Single-residue changes in a minibinder against an Azospirillum HEPN domain-containing protein

An aspartate, set among other acidic residues in a long loop, distinguished the site on the target, a HEPN domain-containing protein from Azospirillum. The binder was a helical miniprotein of 63 residues. All structures and binding outcomes described here were computed, and none was measured.

Target sequence: MKGCGSMGLRVGPEAWLATASVDLRAGRACLSVPDPIVTAATYHCQQAAEKLVKAALVWLEIDVPRSHDIDSLVMRIPRDLPIRERLSPLGRFTAFATLYRYPGEAGDVSDEPTMEEVLGWLDEIETTLHSVSLIISAGTGPQS

Starting binder sequence: SDEALVQFGIKTLVSSKKKYGKSKTPRSRYIYDQLQNHGEFLLRRYAPDEEEAERLIAEAKAQ

The two are predicted to dock like this:
């Protein structure tokens, strides 16, 4: 067998959690500058959310599809596992996946979340990251 | 809990439908349409049955 990681460190759920944590730090940095970059912070919320769900899929040994629809990814988690309920609200962040692909037009900022909303989202996603980390740490037992 | 996710789905659907109505650009309409889809997804997955899910969706959209 000659797959990636046959002789090196295996990419596991902790690696996905670590990259999600990097996105959370990046999102907070975008809001900490004198002229906050709310759109960039929002994008990092989407990235962190997707990576949390991918971490759960990897932990469960479920193939990670090429889909970027977070609801679709969450659906791959068995319904009876508590981690699925924990991750389900994150599906809403798919709405922001295309922000960096299309420039904002016409100077209309009515579609931008407020800084307060994005700070709350970063806090929520960080709390979810800690919950997922605890579930994964405990999930090697018979209950998970 | 299922109840908490149903309530979150309702709030998301009501809020995003209202913001969709205020939206002036294709990007904002896409965002709030996607958030409505997510609210409906939660209701269809976590309401007690399909009939209740569709009733809650219809009620949220009627607001």
């Amino acid at each position: 067998m000659k797959g990636c990681g046959s002789m090196g460190l295996r990419v596991g759920p902790e690696a996905w959690l670590a990259t999600a944590s990097v996105d959370l730090r990046a999102g907070r940095a975008c809001l900490s500058v004198p002229d906050p970059i709310v759109t960039a912070a929002t994008y990092h919320c989407q990235q962190a959310a997707e990576k949390l769900v991918k971490a759960a899929l990897v932990w469960l040994e479920i193939d990670v599809p090429r889909s970027h629809d977070i609801d679709s990814l969450v659906m791959r988690i068995p319904r009876d596992l508590p981690i699925r309920e924990r991750l389900s609200p994150l599906g809403r962040f798919t709405a922001f996946a295309t922000l960096y692909r299309y420039p904002g037009e016409a100077g209309d900022v009515s579609d931008e979340p407020t800084m307060e909303e994005v700070l709350g989202w970063l806090d929520e996603i960080e709390t979810t990251l800690h919950s997922v980390s605890l579930i994964i740490s405990a999930g090697t037992g018979p209950q998970s | 809990s299922d109840e908490a996710l149903v309530q979150f789905g309702i709030k998301t659907l009501v809020s995003s439908k209202k913001k969709y109505g205020k939206s002036k650009t294709p990007r904002s309409r896409y965002i709030y349409d996607q958030l409505q889809n997510h609210g409906e997804f939660l209701l269809r997955r976590y309401a007690p049955d399909e009939e209740e899910a569709e009733r809650l969706i219809a009620e949220a959209k009627a607001q």

In the starting model that aspartate, target D111, lay against binder S28 and Y32. Helix 2 of the binder ran from this loop across target L99, F96, A95 and R92 to D71 and M75, while helix 1 covered the neighboring surface around target P89. Each round made one change to the working design, meaning the best design up to that point, and was judged against it.

Round 1. L5E replaced a leucine in binder helix 1 that rested against target E85, S88 and P89. Predicted binding was reduced, and L5 was retained. The variant could not be placed on the target with confidence, so its contacts were unknown. Glutamate probably removed a useful nonpolar contact while bringing a negative charge close to that of target E85.

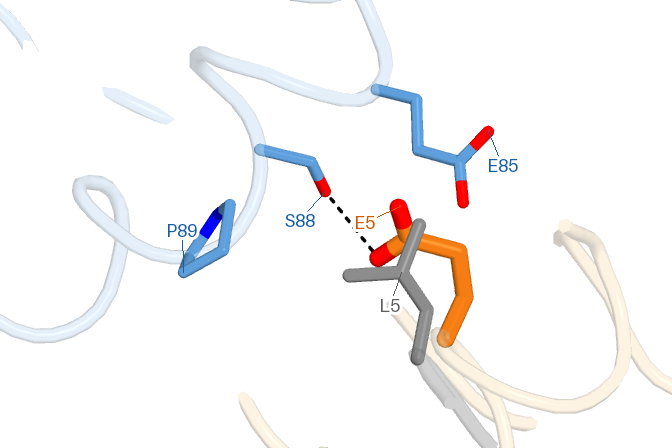
Binder change L5E with target E85, S88 and P89, showing the old side chain in gray, the new one in orange and target residues in blue. In every panel, a dashed line is a polar contact in that particular model; some don't hold up in repeat predictions, and the text doesn't count them.

Round 2. Y30N exchanged a helix 2 tyrosine that only grazed target A95 and T98 for asparagine. Predicted binding was improved, and the change entered the working design. N30 formed a hydrogen bond with target T98. Binder T25 also reached target E105, and binder R27 gained contact with T98 and a hydrogen bond to the Y102 backbone, although binder H38 lost its bond to the R92 backbone. A short amide seemed a better partner for the threonine hydroxyl than a bulky ring, and may have let this end of the helix settle closer.

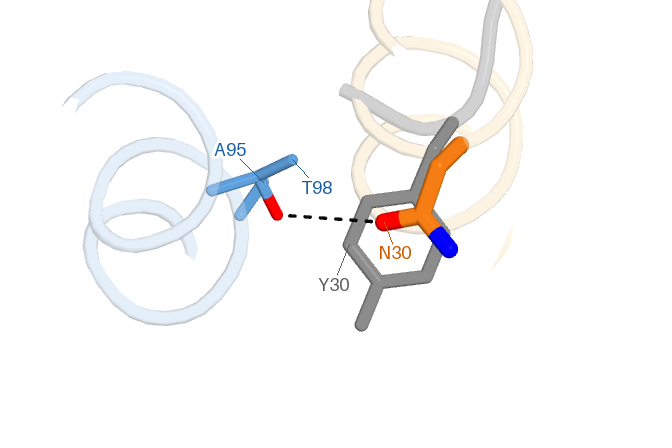
Binder change Y30N with target A95 and T98.

Round 3. R45N altered a helix 2 arginine that lay against target M75, hydrogen-bonded through its backbone to target R79 and sat near the like charge of target R84. The change was predicted to strengthen binding and was carried forward. N45 gave up the M75 contact, kept the backbone bond and formed a hydrogen bond with R84. Farther away, binder T25 and S28 gained hydrogen bonds to target D108, as did binder Y32 to the S110 backbone, while binder R27 lost contact with T98. The likely benefit was that a neutral acceptor replaced a repelling positive charge beside R84.

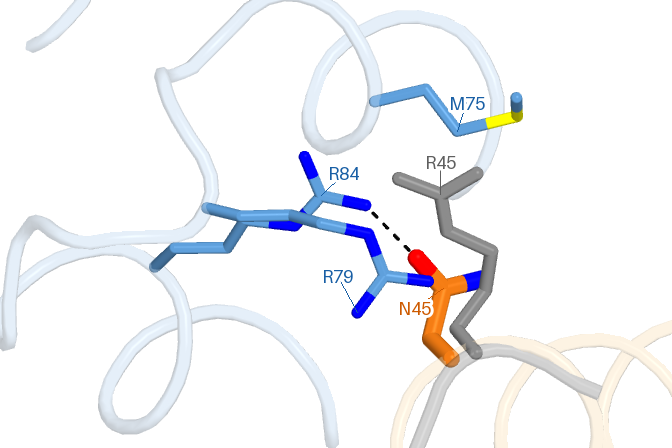
Binder change R45N with target M75, R79 and R84.

Round 4. D49S removed the charge from a binder loop residue that had no persistent contact with the target. Predicted binding was unchanged, and D49 stayed. Serine made no lasting contact either, suggesting that the position lay too far from the interface to matter.

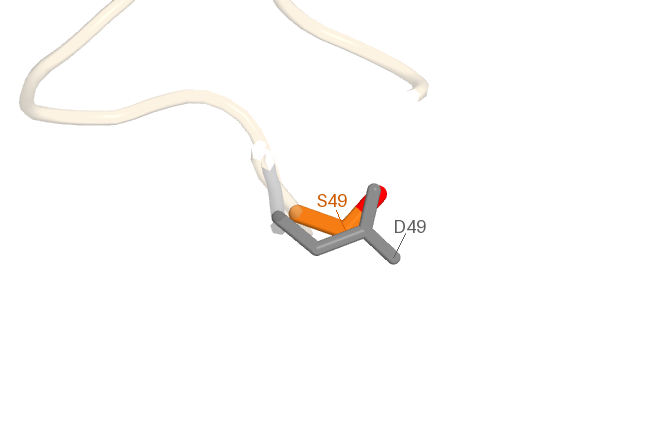
Binder change D49S, with no target residue near enough to be drawn.

Round 5. Q34L put leucine in place of a helix 2 glutamine that leaned on target A95. Predicted affinity was higher, and the working design became Y30N+R45N+Q34L. L34 covered target T94 as well as A95. Binder Y20 came against target D111 and hydrogen-bonded to its backbone, and binder R27 regained T98; meanwhile, binder T25 and S28 lost their bonds to D108, and S28 no longer packed against D111. Leucine plausibly suited the methyl groups of this alanine and threonine patch better than a polar amide did.

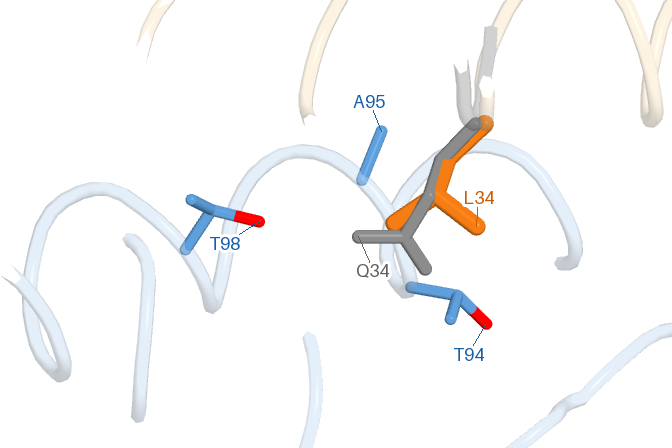
Binder change Q34L with target T94, A95 and T98.

Round 6. T25S trimmed a methyl group from a binder loop threonine in contact with target E105. There was no clear predicted gain or loss, so T25 was kept. Serine met E105 as well, which implied that the methyl group added little.

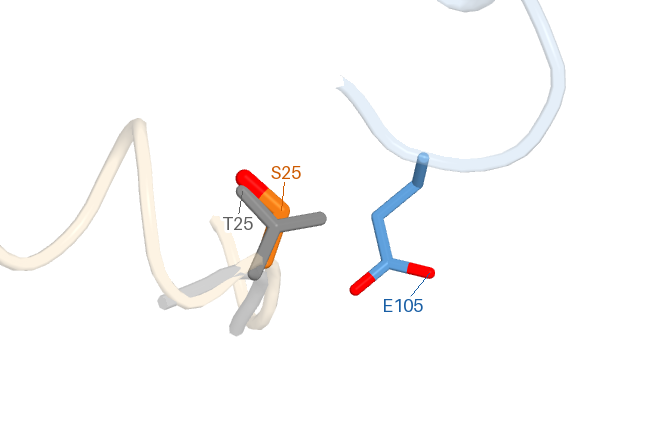
Binder change T25S with target E105.

Round 7. R27W substituted tryptophan for an arginine near the start of helix 2. The arginine lay along target T98, L99, Y102, P103 and G104, hydrogen-bonded to the backbones of L99 and Y102, and formed salt bridges with D111 and E112. The change was predicted to weaken binding and was set aside. W27 hydrogen-bonded to the target T98 backbone and touched Y100, A106, D111 and E112. Binder S23 gained a bond to D111, but binder T25 and I31 lost contact with E105 and T98, respectively. The ring's new contacts apparently could not make up for the salt bridges and backbone bonds of arginine.

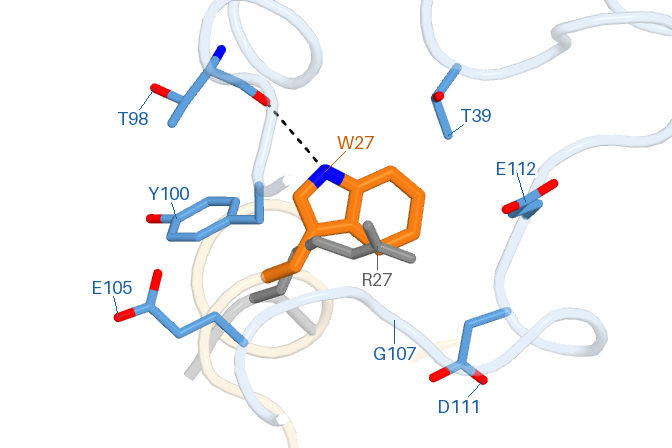
Binder change R27W with target residues including T98, Y100, E105, D111 and E112.

Round 8. K19R swapped arginine for a helix 1 lysine that hydrogen-bonded to the backbone of target E112. Predicted affinity stayed about level, and the lysine remained. R19 made the same bond, so either basic side chain appeared able to serve as the donor.

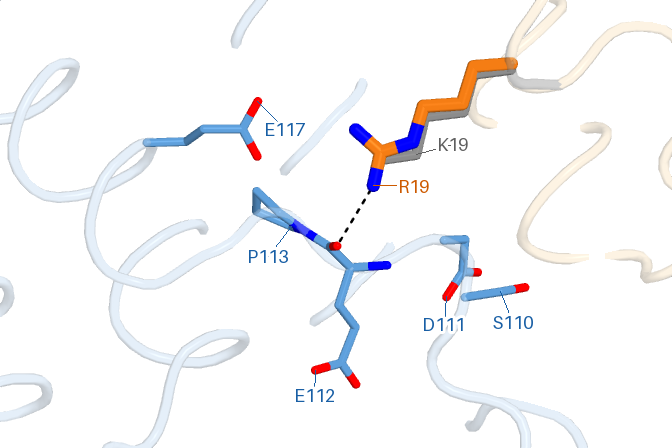
Binder change K19R with target S110, D111, E112, P113 and E117.

Round 9. S28G deleted the side chain of a helix 2 serine that, in the working design, hydrogen-bonded to target D111. The change left predicted binding essentially as it was and was not adopted. Glycine only brushed D111, which suggested that the serine's hydrogen bond contributed little on balance.

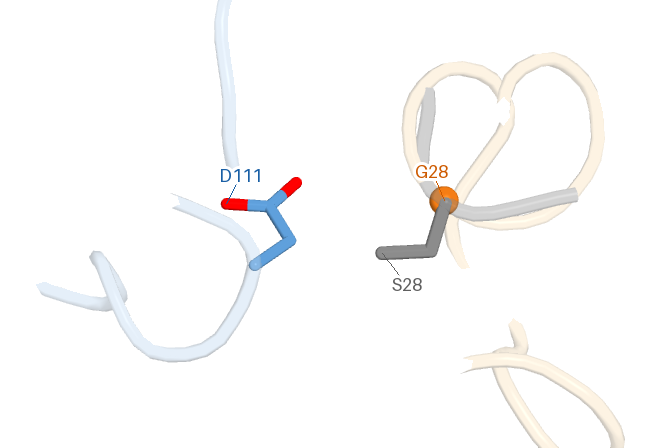
Binder change S28G with target D111.

Round 10. S28R replaced the same serine, bonded to target D111, with a long, positively charged side chain. The result was a predicted loss, and S28 was retained. R28 hydrogen-bonded to target S110 and lay against D111 without forming a salt bridge. Binder T25 lost target E105, and binder R27 and N30 lost their packing against T98. Although its charge complemented the acidic loop, the arginine was probably too large to fit without displacing its neighbors.

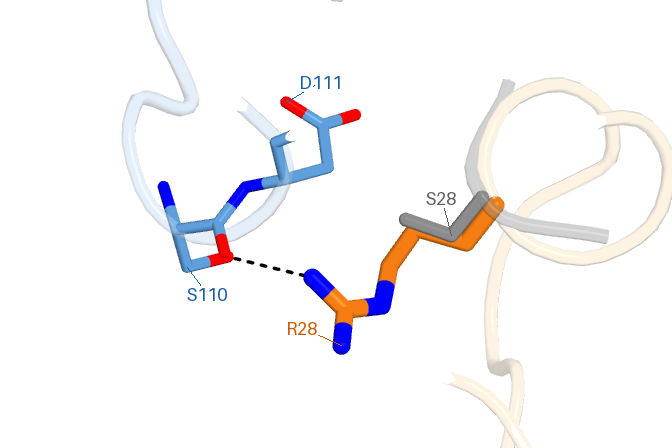
Binder change S28R with target S110 and D111.

Round 11. S1R placed arginine at the binder's N terminus, where serine had only glancing contact with target E85. Predicted binding was unchanged, as was the working design. R1 also did no more than skim E85, perhaps because a mobile chain end could not hold the opposite charges together.

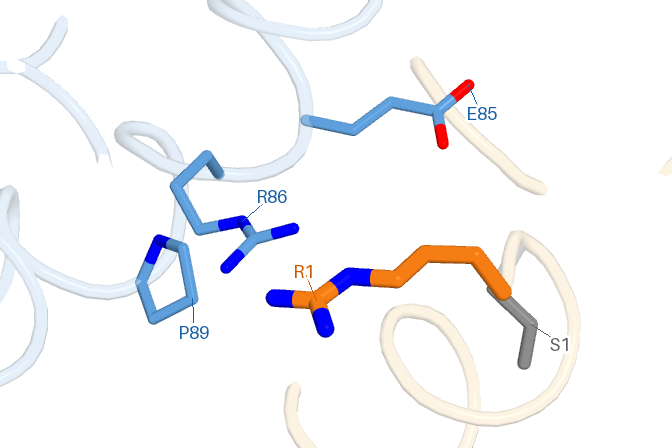
Binder change S1R with target E85, R86 and P89.

Round 12. S28Y introduced an aromatic ring at the helix 2 serine that hydrogen-bonded to target D111. Predicted affinity was much lower, and the change was discarded. Y28 pressed against target L99, D108 and D111, and binder I31 gained contact with A95. However, binder T25 lost E105, and binder R27 lost T98 and P103. Together with the glycine and arginine results, this pointed to a size limit at position 28, where bulk seemed to disturb the seating of the adjacent R27.

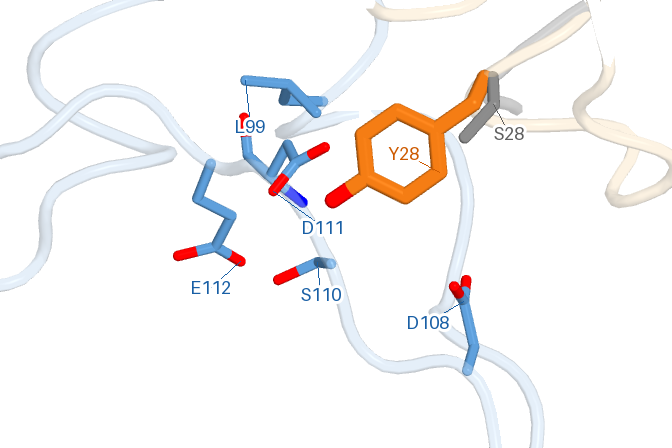
Binder change S28Y with target L99, D108, S110, D111 and E112.

Round 13. R27Q put a neutral amide in place of the helix 2 arginine that reached target T98, L99 and Y102 to G104 and paired with D111 and E112. The change was predicted to diminish binding, so R27 stayed. Q27 touched only L99; binder T25 lost E105, and binder N30 and I31 no longer packed against T98. Glutamine presumably lacked the charge and reach to link the target backbone with the acidic side chains.

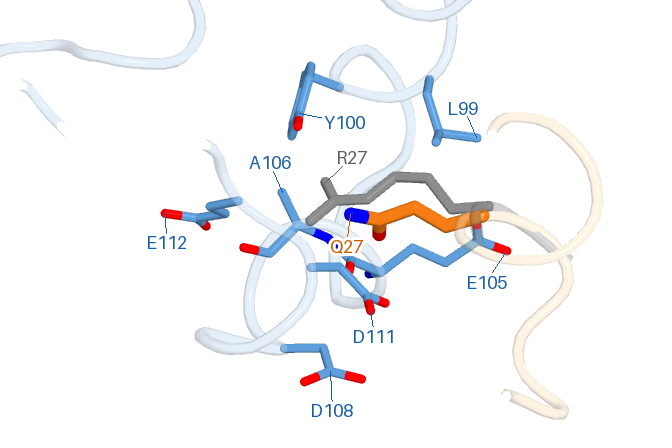
Binder change R27Q with target residues including L99, E105, D111 and E112.

Round 14. R27I exchanged that arginine, with its bonds to the target L99 and Y102 backbones and its salt bridges to D111 and E112, for a branched hydrocarbon. A large predicted loss followed, and the working design was left alone. No reliable arrangement of the complex emerged. Isoleucine could supply none of the arginine's polar interactions, which was the likely cause.

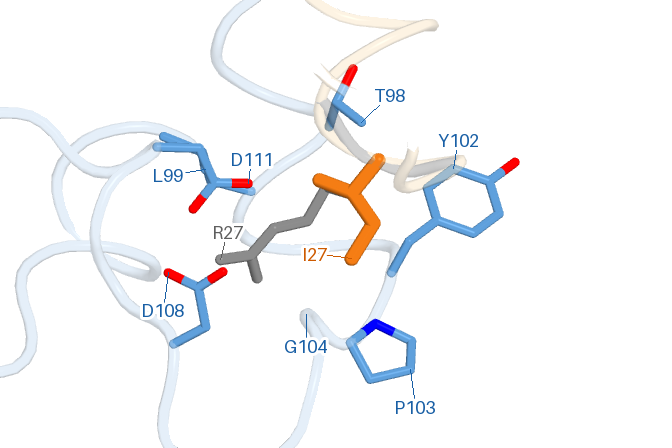
Binder change R27I, overlaid on the working design's pose, with target residues including L99, Y102, D108 and D111.

Round 15. R27E reversed the charge of the same arginine, the salt-bridge partner of target D111 and E112. Predicted binding was sharply reduced, and the arginine was again kept. The modelled complex was too uncertain for contacts to be assigned. A carboxylate would be expected to repel the acidic loop, and it could not donate hydrogen bonds to backbone carbonyls.

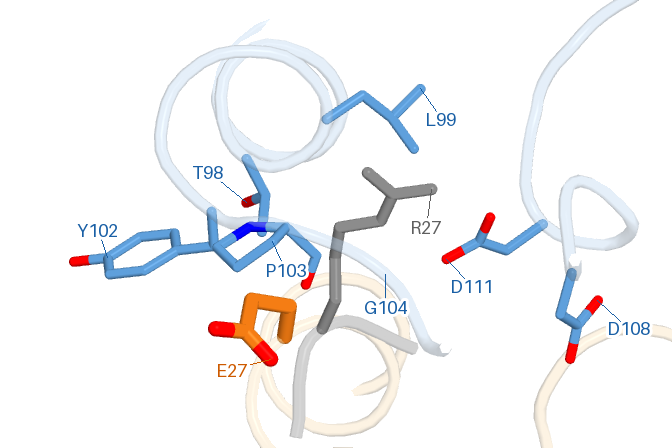
Binder change R27E, overlaid on the working design's pose, with target residues including L99, Y102, D108 and D111.

Round 16. D2N neutralized a helix 1 aspartate that sat near the like charge of target E85. Predicted affinity was about the same, and the change was not carried forward. N2 made only marginal contact with E85, while binder N45 gained a hydrogen bond to target R79. The repulsion may have been too weak, so near the chain end, for its removal to count.

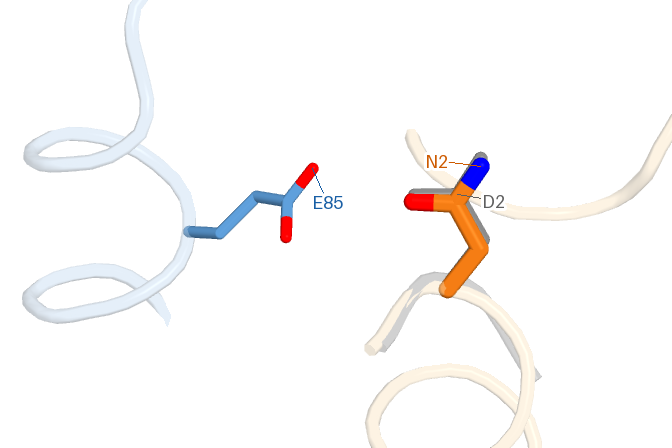
Binder change D2N with target E85.

Round 17. H38R altered a histidine midway along helix 2 that hydrogen-bonded to target D71 and nestled among D71, P89, G91 and R92. The change was predicted to weaken binding greatly, and H38 was retained. The variant had no dependable position on the target. Although arginine could in principle have paired with D71, it was probably too long for the space the ring occupied, and its charge may have been unfavorable beside target R92.

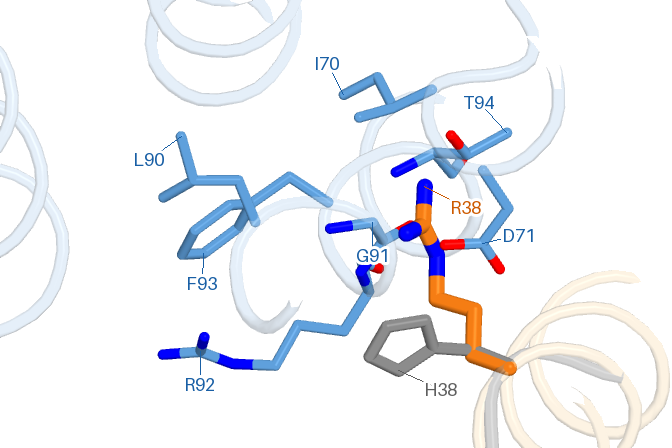
Binder change H38R, overlaid on the working design's pose, with target residues including D71, G91, R92 and T94.

Round 18. R27M substituted a flexible, uncharged chain for the helix 2 arginine that bonded to the target L99 and Y102 backbones and to D111 and E112. Predicted affinity was far lower, and the change was rejected. M27 still touched L99 and Y102 but made no hydrogen bonds or salt bridges, and binder N30 and I31 lost their packing against T98. As with the other replacements here, the missing guanidinium group was the likely reason. The contacts did not explain why methionine fared worse than glutamine.

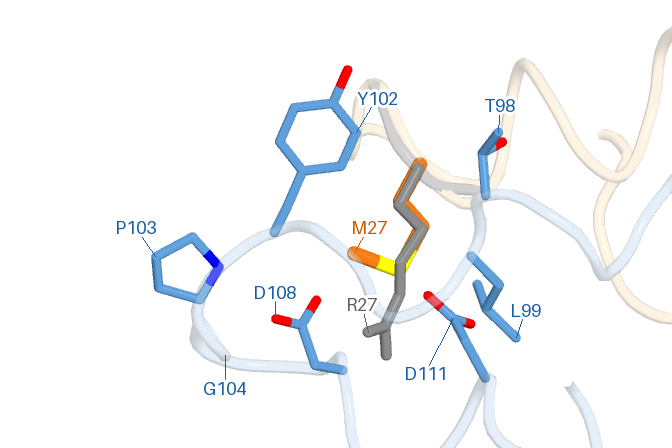
Binder change R27M with target residues including T98, L99, Y102 and D111.

The best design overall was Y30N+R45N+Q34L. Its predicted binding was greatly improved over that of the starting binder, and its interface was modelled with confidence.

Final binder sequence: SDEALVQFGIKTLVSSKKKYGKSKTPRSRNIYDLLQNHGEFLLRNYAPDEEEAERLIAEAKAQ

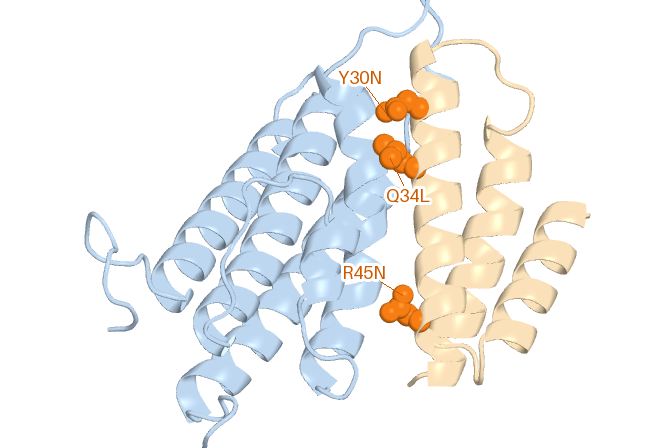
The whole final complex, with the target in pale blue, the binder in pale orange and the side chains changed by Y30N+R45N+Q34L as orange spheres.

Against this target, the predictions favored a binder whose helix 2 carried most of the interface. At the acidic loop they favored arginine at binder position 27, which joined backbone hydrogen bonds to salt bridges with target D111 and E112, beside a small serine or glycine at 28. Along the target's helices they favored a short amide at binder position 30 for T98, a nonpolar leucine at 34 for T94 and A95, histidine at 38 for D71, and a neutral hydrogen-bond acceptor at 45 for R84. In helix 1, leucine was preferred at position 5, against target E85 and P89. Binder F8, Y20, I31, L35, F41, L42 and Y46 supplied further packing in the model, although they were never varied.

The predictions disfavored every tested replacement of binder R27, especially isoleucine, methionine and glutamate. They also argued against bulk at binder position 28, arginine at 38, glutamate at 5 and a positive charge facing target R84. The changes tried at the periphery (binder positions 1, 2 and 49) and the conservative ones at 19 and 25 made little difference. The predicted gains came from matching side chains along helix 2 to the size, polarity and charge of the target surface directly opposite.